# Nanobody variants against D-ribose pyranase

The target is D-ribose pyranase from Clostridia.

Target sequence: MIKKGILHPQLKHVLTSIGHQDFLAMVDSGYCVPLGVERVDLAFLPNIPTMLQVLDGVLDELAVEKIILAEEIHEHAPEFLEEVRKRFPEGFPIEFVPHVQLKELIKQSKAVVRTGDFGTHYGNMVLVAGCVY

Starting nanobody, numbered sequentially along the chain: QVQLVETGGGSVQAGDSLTLSCAASERVSSFTLMGWYRQVPGKEREPVAALRVVTDRTNYADSVEGRFTISRDNAKNTMYLRMSSLKPEDTAVYYCAARVSSDDRPGRYYWGQGTQVTVSS

All structures and binding outcomes described here are computational predictions rather than measurements.

## R52N+G107S

Predicted affinity falls sharply with R52N+G107S. In the starting binder, CDR2 Arg52 lies against target Glu61, Leu62 and Ala63 and hydrogen-bonds to the Leu62 backbone, while the backbone of CDR3 Gly107 bonds to target Asp56. The variant has no reliable modelled pose. Asparagine may lack arginine's reach, but either replacement could be responsible.

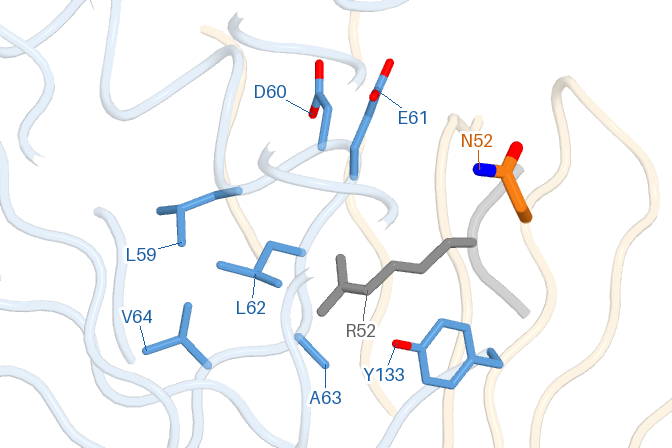
R52N near target Glu61, Leu62 and Ala63, with the old side chain gray, the new one orange and target residues blue. In every panel, a dashed line is a polar contact in that particular model; the text goes by what most predictions agree on, which may be fewer bonds.

## G107E

G107E alone is strongly disfavored by the calculation, leaving the binding mode uncertain. Glycine may let CDR3 approach target Asp56 closely enough for its backbone hydrogen bond. Glutamate adds bulk, restricts the backbone and would bring negative charge toward an acidic residue.

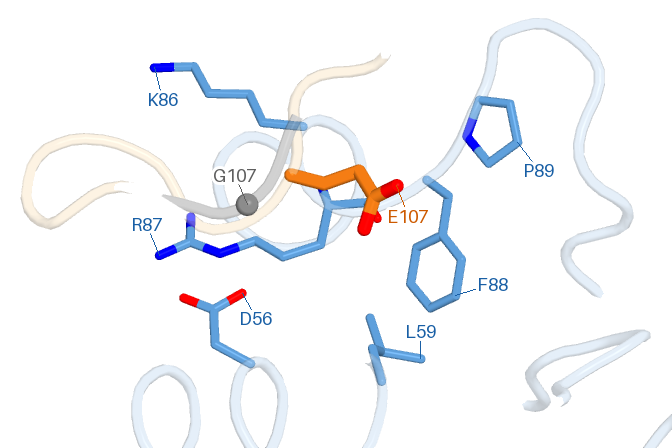
G107E, overlaid on the earlier pose, near target Asp56, Lys86 and Arg87.

## R52P+G107E

R52P+G107E comes out far behind the starting design in the prediction, with no dependable pose. Proline cannot supply the binder arginine's hydrogen bond to target Leu62. Because G107E is already damaging alone, the proline's own cost is unknown.

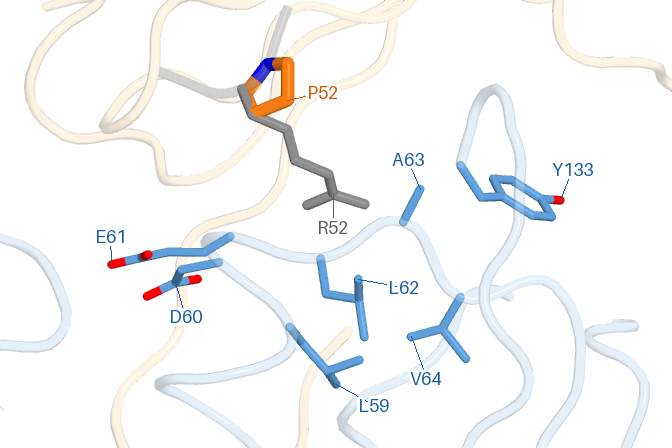
R52P, overlaid on the earlier pose, near target Glu61, Leu62 and Ala63.

## R99Q

With R99Q, predicted binding is greatly reduced, and the binder cannot be placed with certainty. CDR3 Arg99 forms salt bridges with target Asp56 and Asp60, rests on Leu59 and hydrogen-bonds to the Arg87 backbone. Glutamine is shorter and neutral, so this acidic site probably depends on arginine's charge, reach or both.

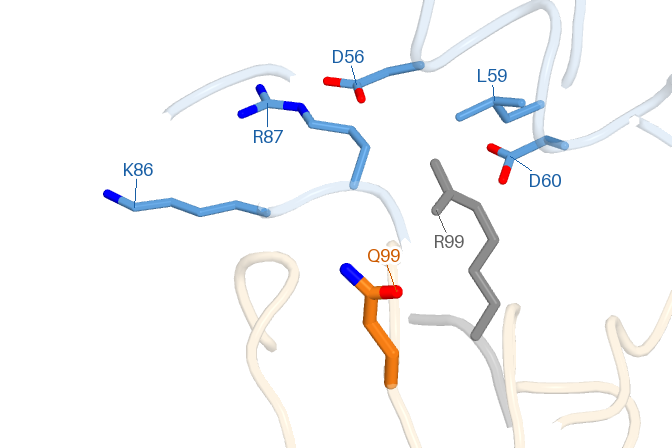
R99Q near target Asp56, Leu59, Asp60 and Arg87.

## T32S+R108G

T32S+R108G is predicted to be very harmful and yields no trustworthy pose. CDR1 Thr32 both hydrogen-bonds to and packs against target Asp60, whereas CDR3 Arg108 only grazes target Lys86. Serine keeps the hydroxyl but loses a methyl group, and glycine may loosen CDR3. Their effects cannot be separated.

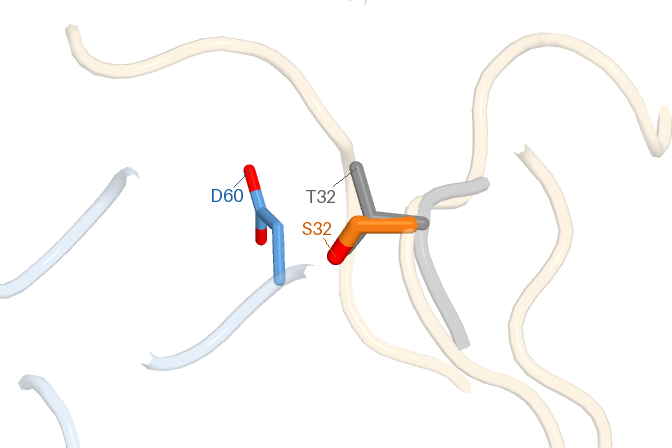
T32S, overlaid on the earlier pose, beside target Asp60.

## N59M+Y109A

The calculation strongly disfavors N59M+Y109A and finds no convincing placement. CDR2 Asn59 hydrogen-bonds to the backbone of target Cys131, and CDR3 Tyr109 covers target Phe88 and Pro89. Methionine lacks the polar amide and alanine lacks the ring, so either loss could matter.

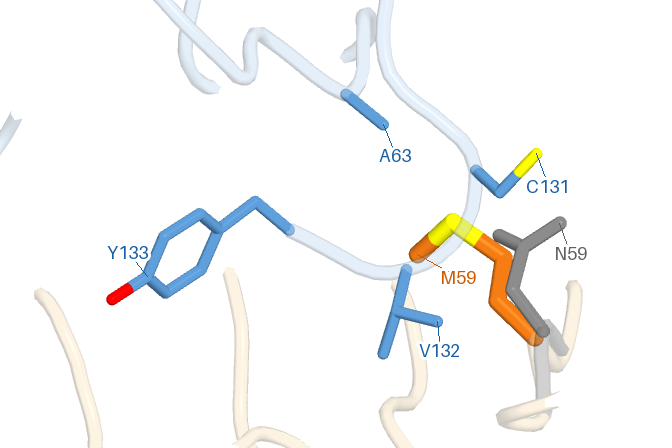
N59M, overlaid on the earlier pose, near target Cys131, Val132 and Tyr133.

## R99K+S101R

For R99K+S101R, predicted affinity falls steeply and the pose is unresolved. Lysine retains the charge of binder Arg99 but lacks the broad guanidinium group that can engage target Asp56 and Asp60 together. Arginine at CDR3 position 101 may also crowd the spot where serine hydrogen-bonds to Asp60. Positive charge alone appears insufficient.

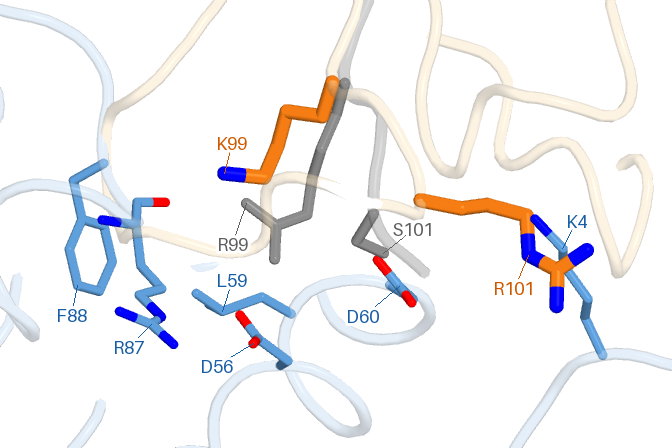
R99K+S101R, overlaid on the earlier pose, near target Asp56, Leu59, Asp60 and Arg87.

## N59F+Y109N

N59F+Y109N lands far behind in the prediction, without a credible pose. The binder's new phenylalanine cannot replace asparagine's hydrogen bond to target Cys131, and the small, polar Asn109 is probably a poor partner for target Phe88 and Pro89. Again, the two positions change together, so neither is singled out.

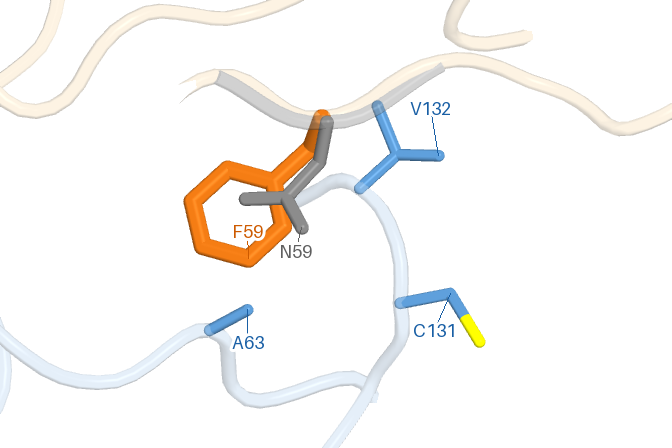
N59F, overlaid on the earlier pose, near target Ala63, Cys131 and Val132.

## T32V+G107Y

Predicted binding is severely reduced by T32V+G107Y, and no secure pose emerges. Valine preserves the shape of binder Thr32 but removes the hydroxyl suited to target Asp60. Tyrosine puts a large ring where binder Gly107 approaches target Asp56. Either could disrupt the fit, and the starting design remains the best design so far.

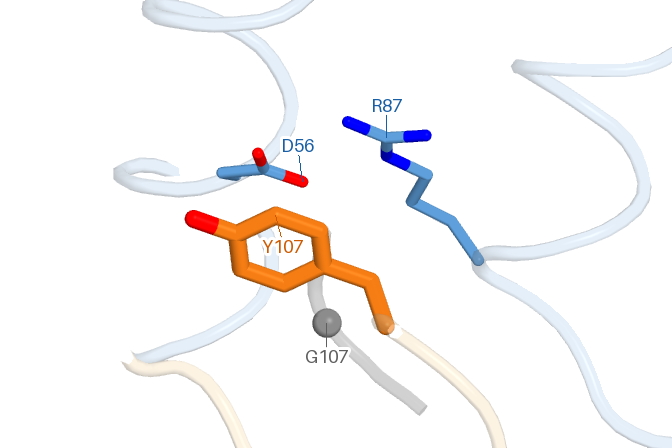
G107Y near target Asp56 and Arg87.

## S29E

Predicted affinity rises with S29E, which is carried forward. Neither serine nor glutamate at this CDR1 position makes a persistent target contact. Elsewhere, binder Arg108 gains a salt bridge with target Glu83, while also nearing the positively charged Arg87. The effect may be indirect, as local contacts do not explain it.

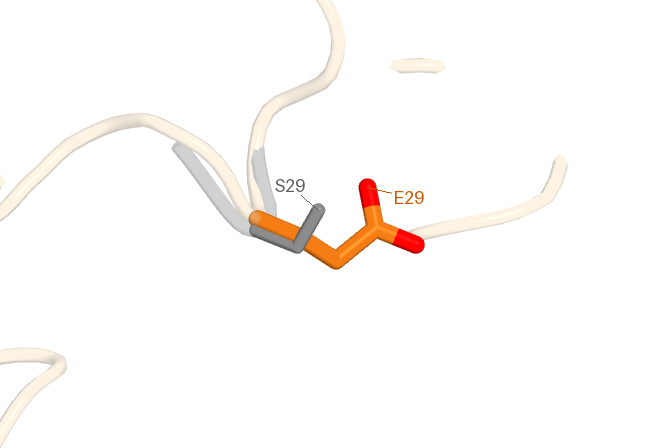
S29E, with no target residue close enough to be drawn.

## R57K+R108I

R57K+R108I comes out behind the best design so far in the prediction. Binder position 57, in CDR2, has no lasting target contact with either side chain. Ile108 still leans on target Lys86 and avoids arginine's repulsion from Lys86 and Arg87, but it gives up the Glu83 salt bridge. Binder Arg52 also loses a hydrogen bond to the target Val132 backbone, while the backbone of binder Glu29 gains one to target Lys4. The lost salt bridge is a plausible, unisolated cause.

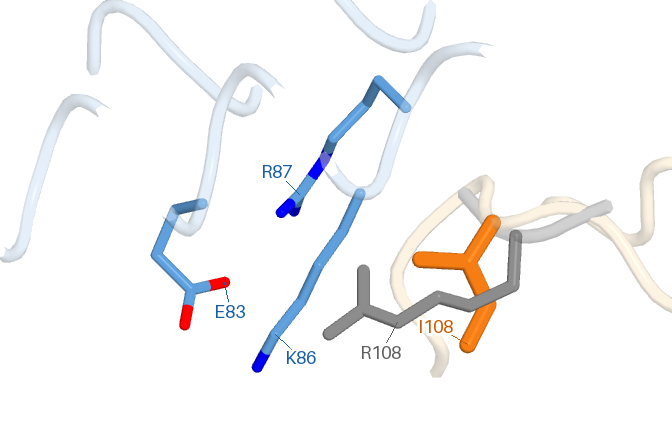
R108I near target Glu83, Lys86 and Arg87.

## G107A+R108K

The pair G107A+R108K is predicted to be highly harmful. Binder Ala107 loses glycine's backbone hydrogen bond and only brushes target Asp56, Lys86 and Arg87. Binder Lys108, despite its charge, keeps neither the Glu83 salt bridge nor any other stable contact. Both may contribute, although the result fits the idea that position 107 tolerates little besides glycine.

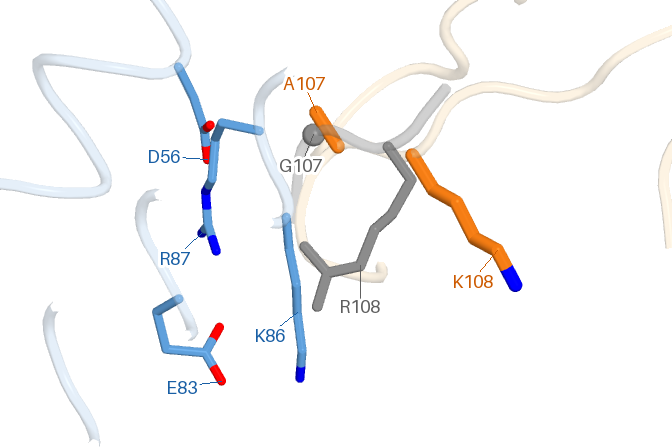
G107A+R108K near target Asp56, Glu83, Lys86 and Arg87.

## T55V+Y109W

T55V+Y109W is favored by the calculation, and both replacements join S29E. CDR2 Val55 sits against target Glu61, as threonine does. Binder Trp109 preserves tyrosine's packing on target Phe88 and Pro89 and adds a hydrogen bond to the Arg87 backbone. Binder Arg52 also gains packing on target Leu62, and binder Arg99 a hydrogen bond to the target Asp56 backbone. Tryptophan's broad ring and NH donor offer a likely explanation, though valine may contribute.

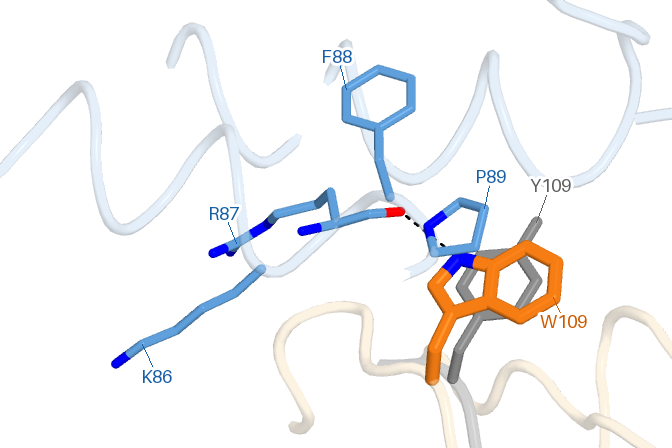
Y109W near target Arg87, Phe88 and Pro89.

## L33I+V54I

Predicted binding is improved by L33I+V54I, and both are kept. CDR1 position 33 remains marginal: leucine skims target Tyr133, and isoleucine skims Leu59 and Asp60. In CDR2, Val54 contacts target Lys4 and Glu61, whereas Ile54 lies against Lys3, Gly5 and Glu61. The larger side chain may fit the target's N-terminal loop better, but neither replacement is tested alone.

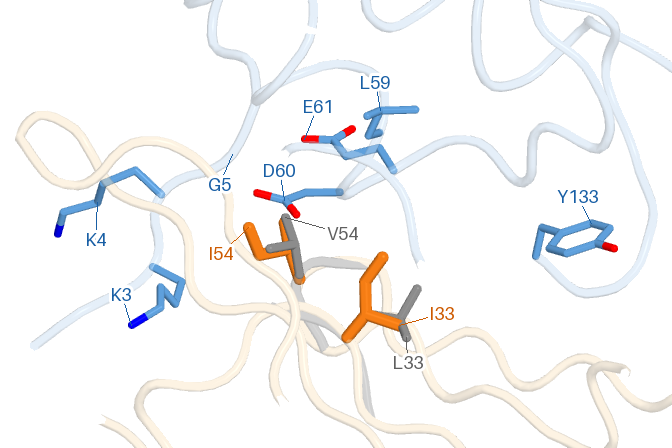
L33I+V54I near target Lys3, Lys4, Gly5, Leu59, Asp60, Glu61 and Tyr133.

## V28I+S30D

V28I+S30D leaves predicted binding essentially unchanged and is not adopted. CDR1 position 28 makes no sustained target contact as valine or isoleucine. Binder Ser30 has a backbone hydrogen bond to target Lys3, which Asp30 exchanges for a glancing contact with Lys4. No salt bridge forms despite the nearby lysines.

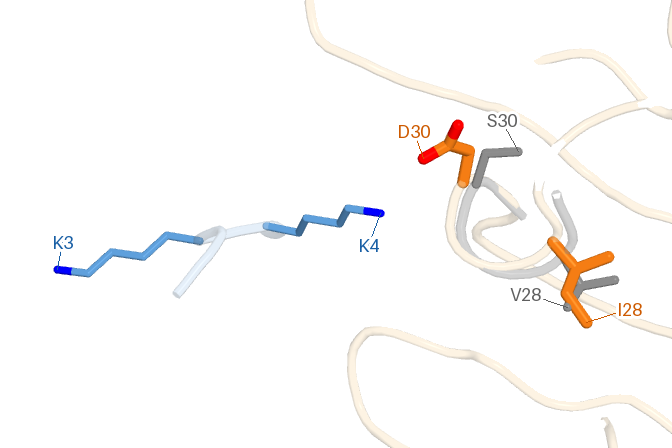
V28I+S30D with target Lys3 and Lys4.

## P106E

P106E is disfavored by the calculation. CDR3 Pro106 only lightly touches target Asp56 and Arg87. Glutamate gains a backbone hydrogen bond to Arg87 but sits near the similarly charged target Glu83. Binder Arg45 gains a salt bridge with target Glu90, yet binder Gly107 loses its bond to Asp56 and binder Arg99 its packing on Leu59. Repulsion and the loss of proline's rigidity may together shift the loop.

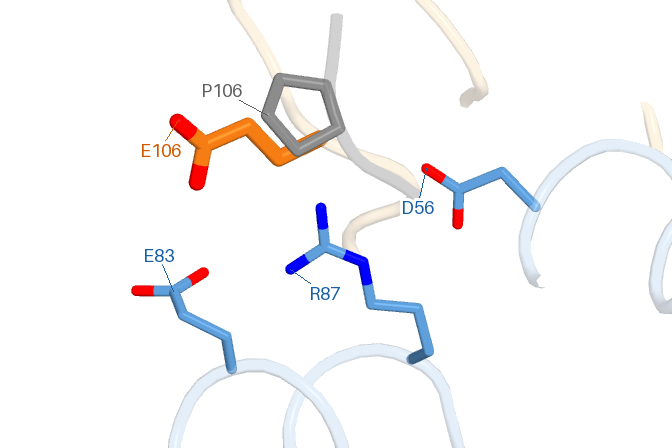
P106E near target Asp56, Glu83 and Arg87.

## The resulting design

The best design overall carries S29E+L33I+V54I+T55V+Y109W. It comes out far ahead of the starting nanobody in the prediction, with a confidently modelled interface.

Final sequence: QVQLVETGGGSVQAGDSLTLSCAASERVESFTIMGWYRQVPGKEREPVAALRVIVDRTNYADSVEGRFTISRDNAKNTMYLRMSSLKPEDTAVYYCAARVSSDDRPGRWYWGQGTQVTVSS

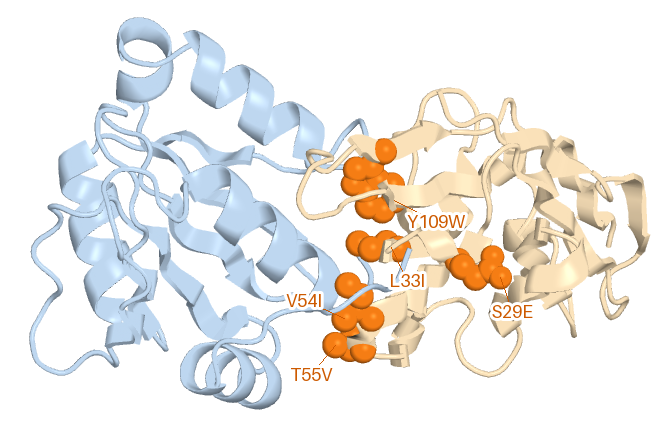
The final complex, with the target pale blue, the binder pale orange and side chains that differ from the start shown as orange spheres.

## What the target asks of a binder

The predictions favor a CDR3 fitted to the target's acidic helix, with binder Arg99 spanning target Asp56 and Asp60 and binder Gly107 approaching Asp56. Single replacements support both directly, and more modestly support Pro106 and, without a clear structural reason, Glu29.

Evidence for the other binder positions comes from paired replacements. It favors a large aromatic at 109, tryptophan in the best design, over target Phe88 and Pro89, and arginine at 108 reaching target Glu83. It also supports retaining Thr32 beside target Asp60, Arg52 along target Glu61 to Ala63, and Asn59 bonding to the target Cys131 backbone. Branched nonpolar side chains at binder positions 54 and 55 appear to suit the surface around target Glu61.

Changes to avoid, by these predictions, include adding a side chain at binder position 107, shortening or neutralizing Arg99, and placing an acid at 106 near target Glu83. Lysine should not be assumed to stand in for arginine at this interface.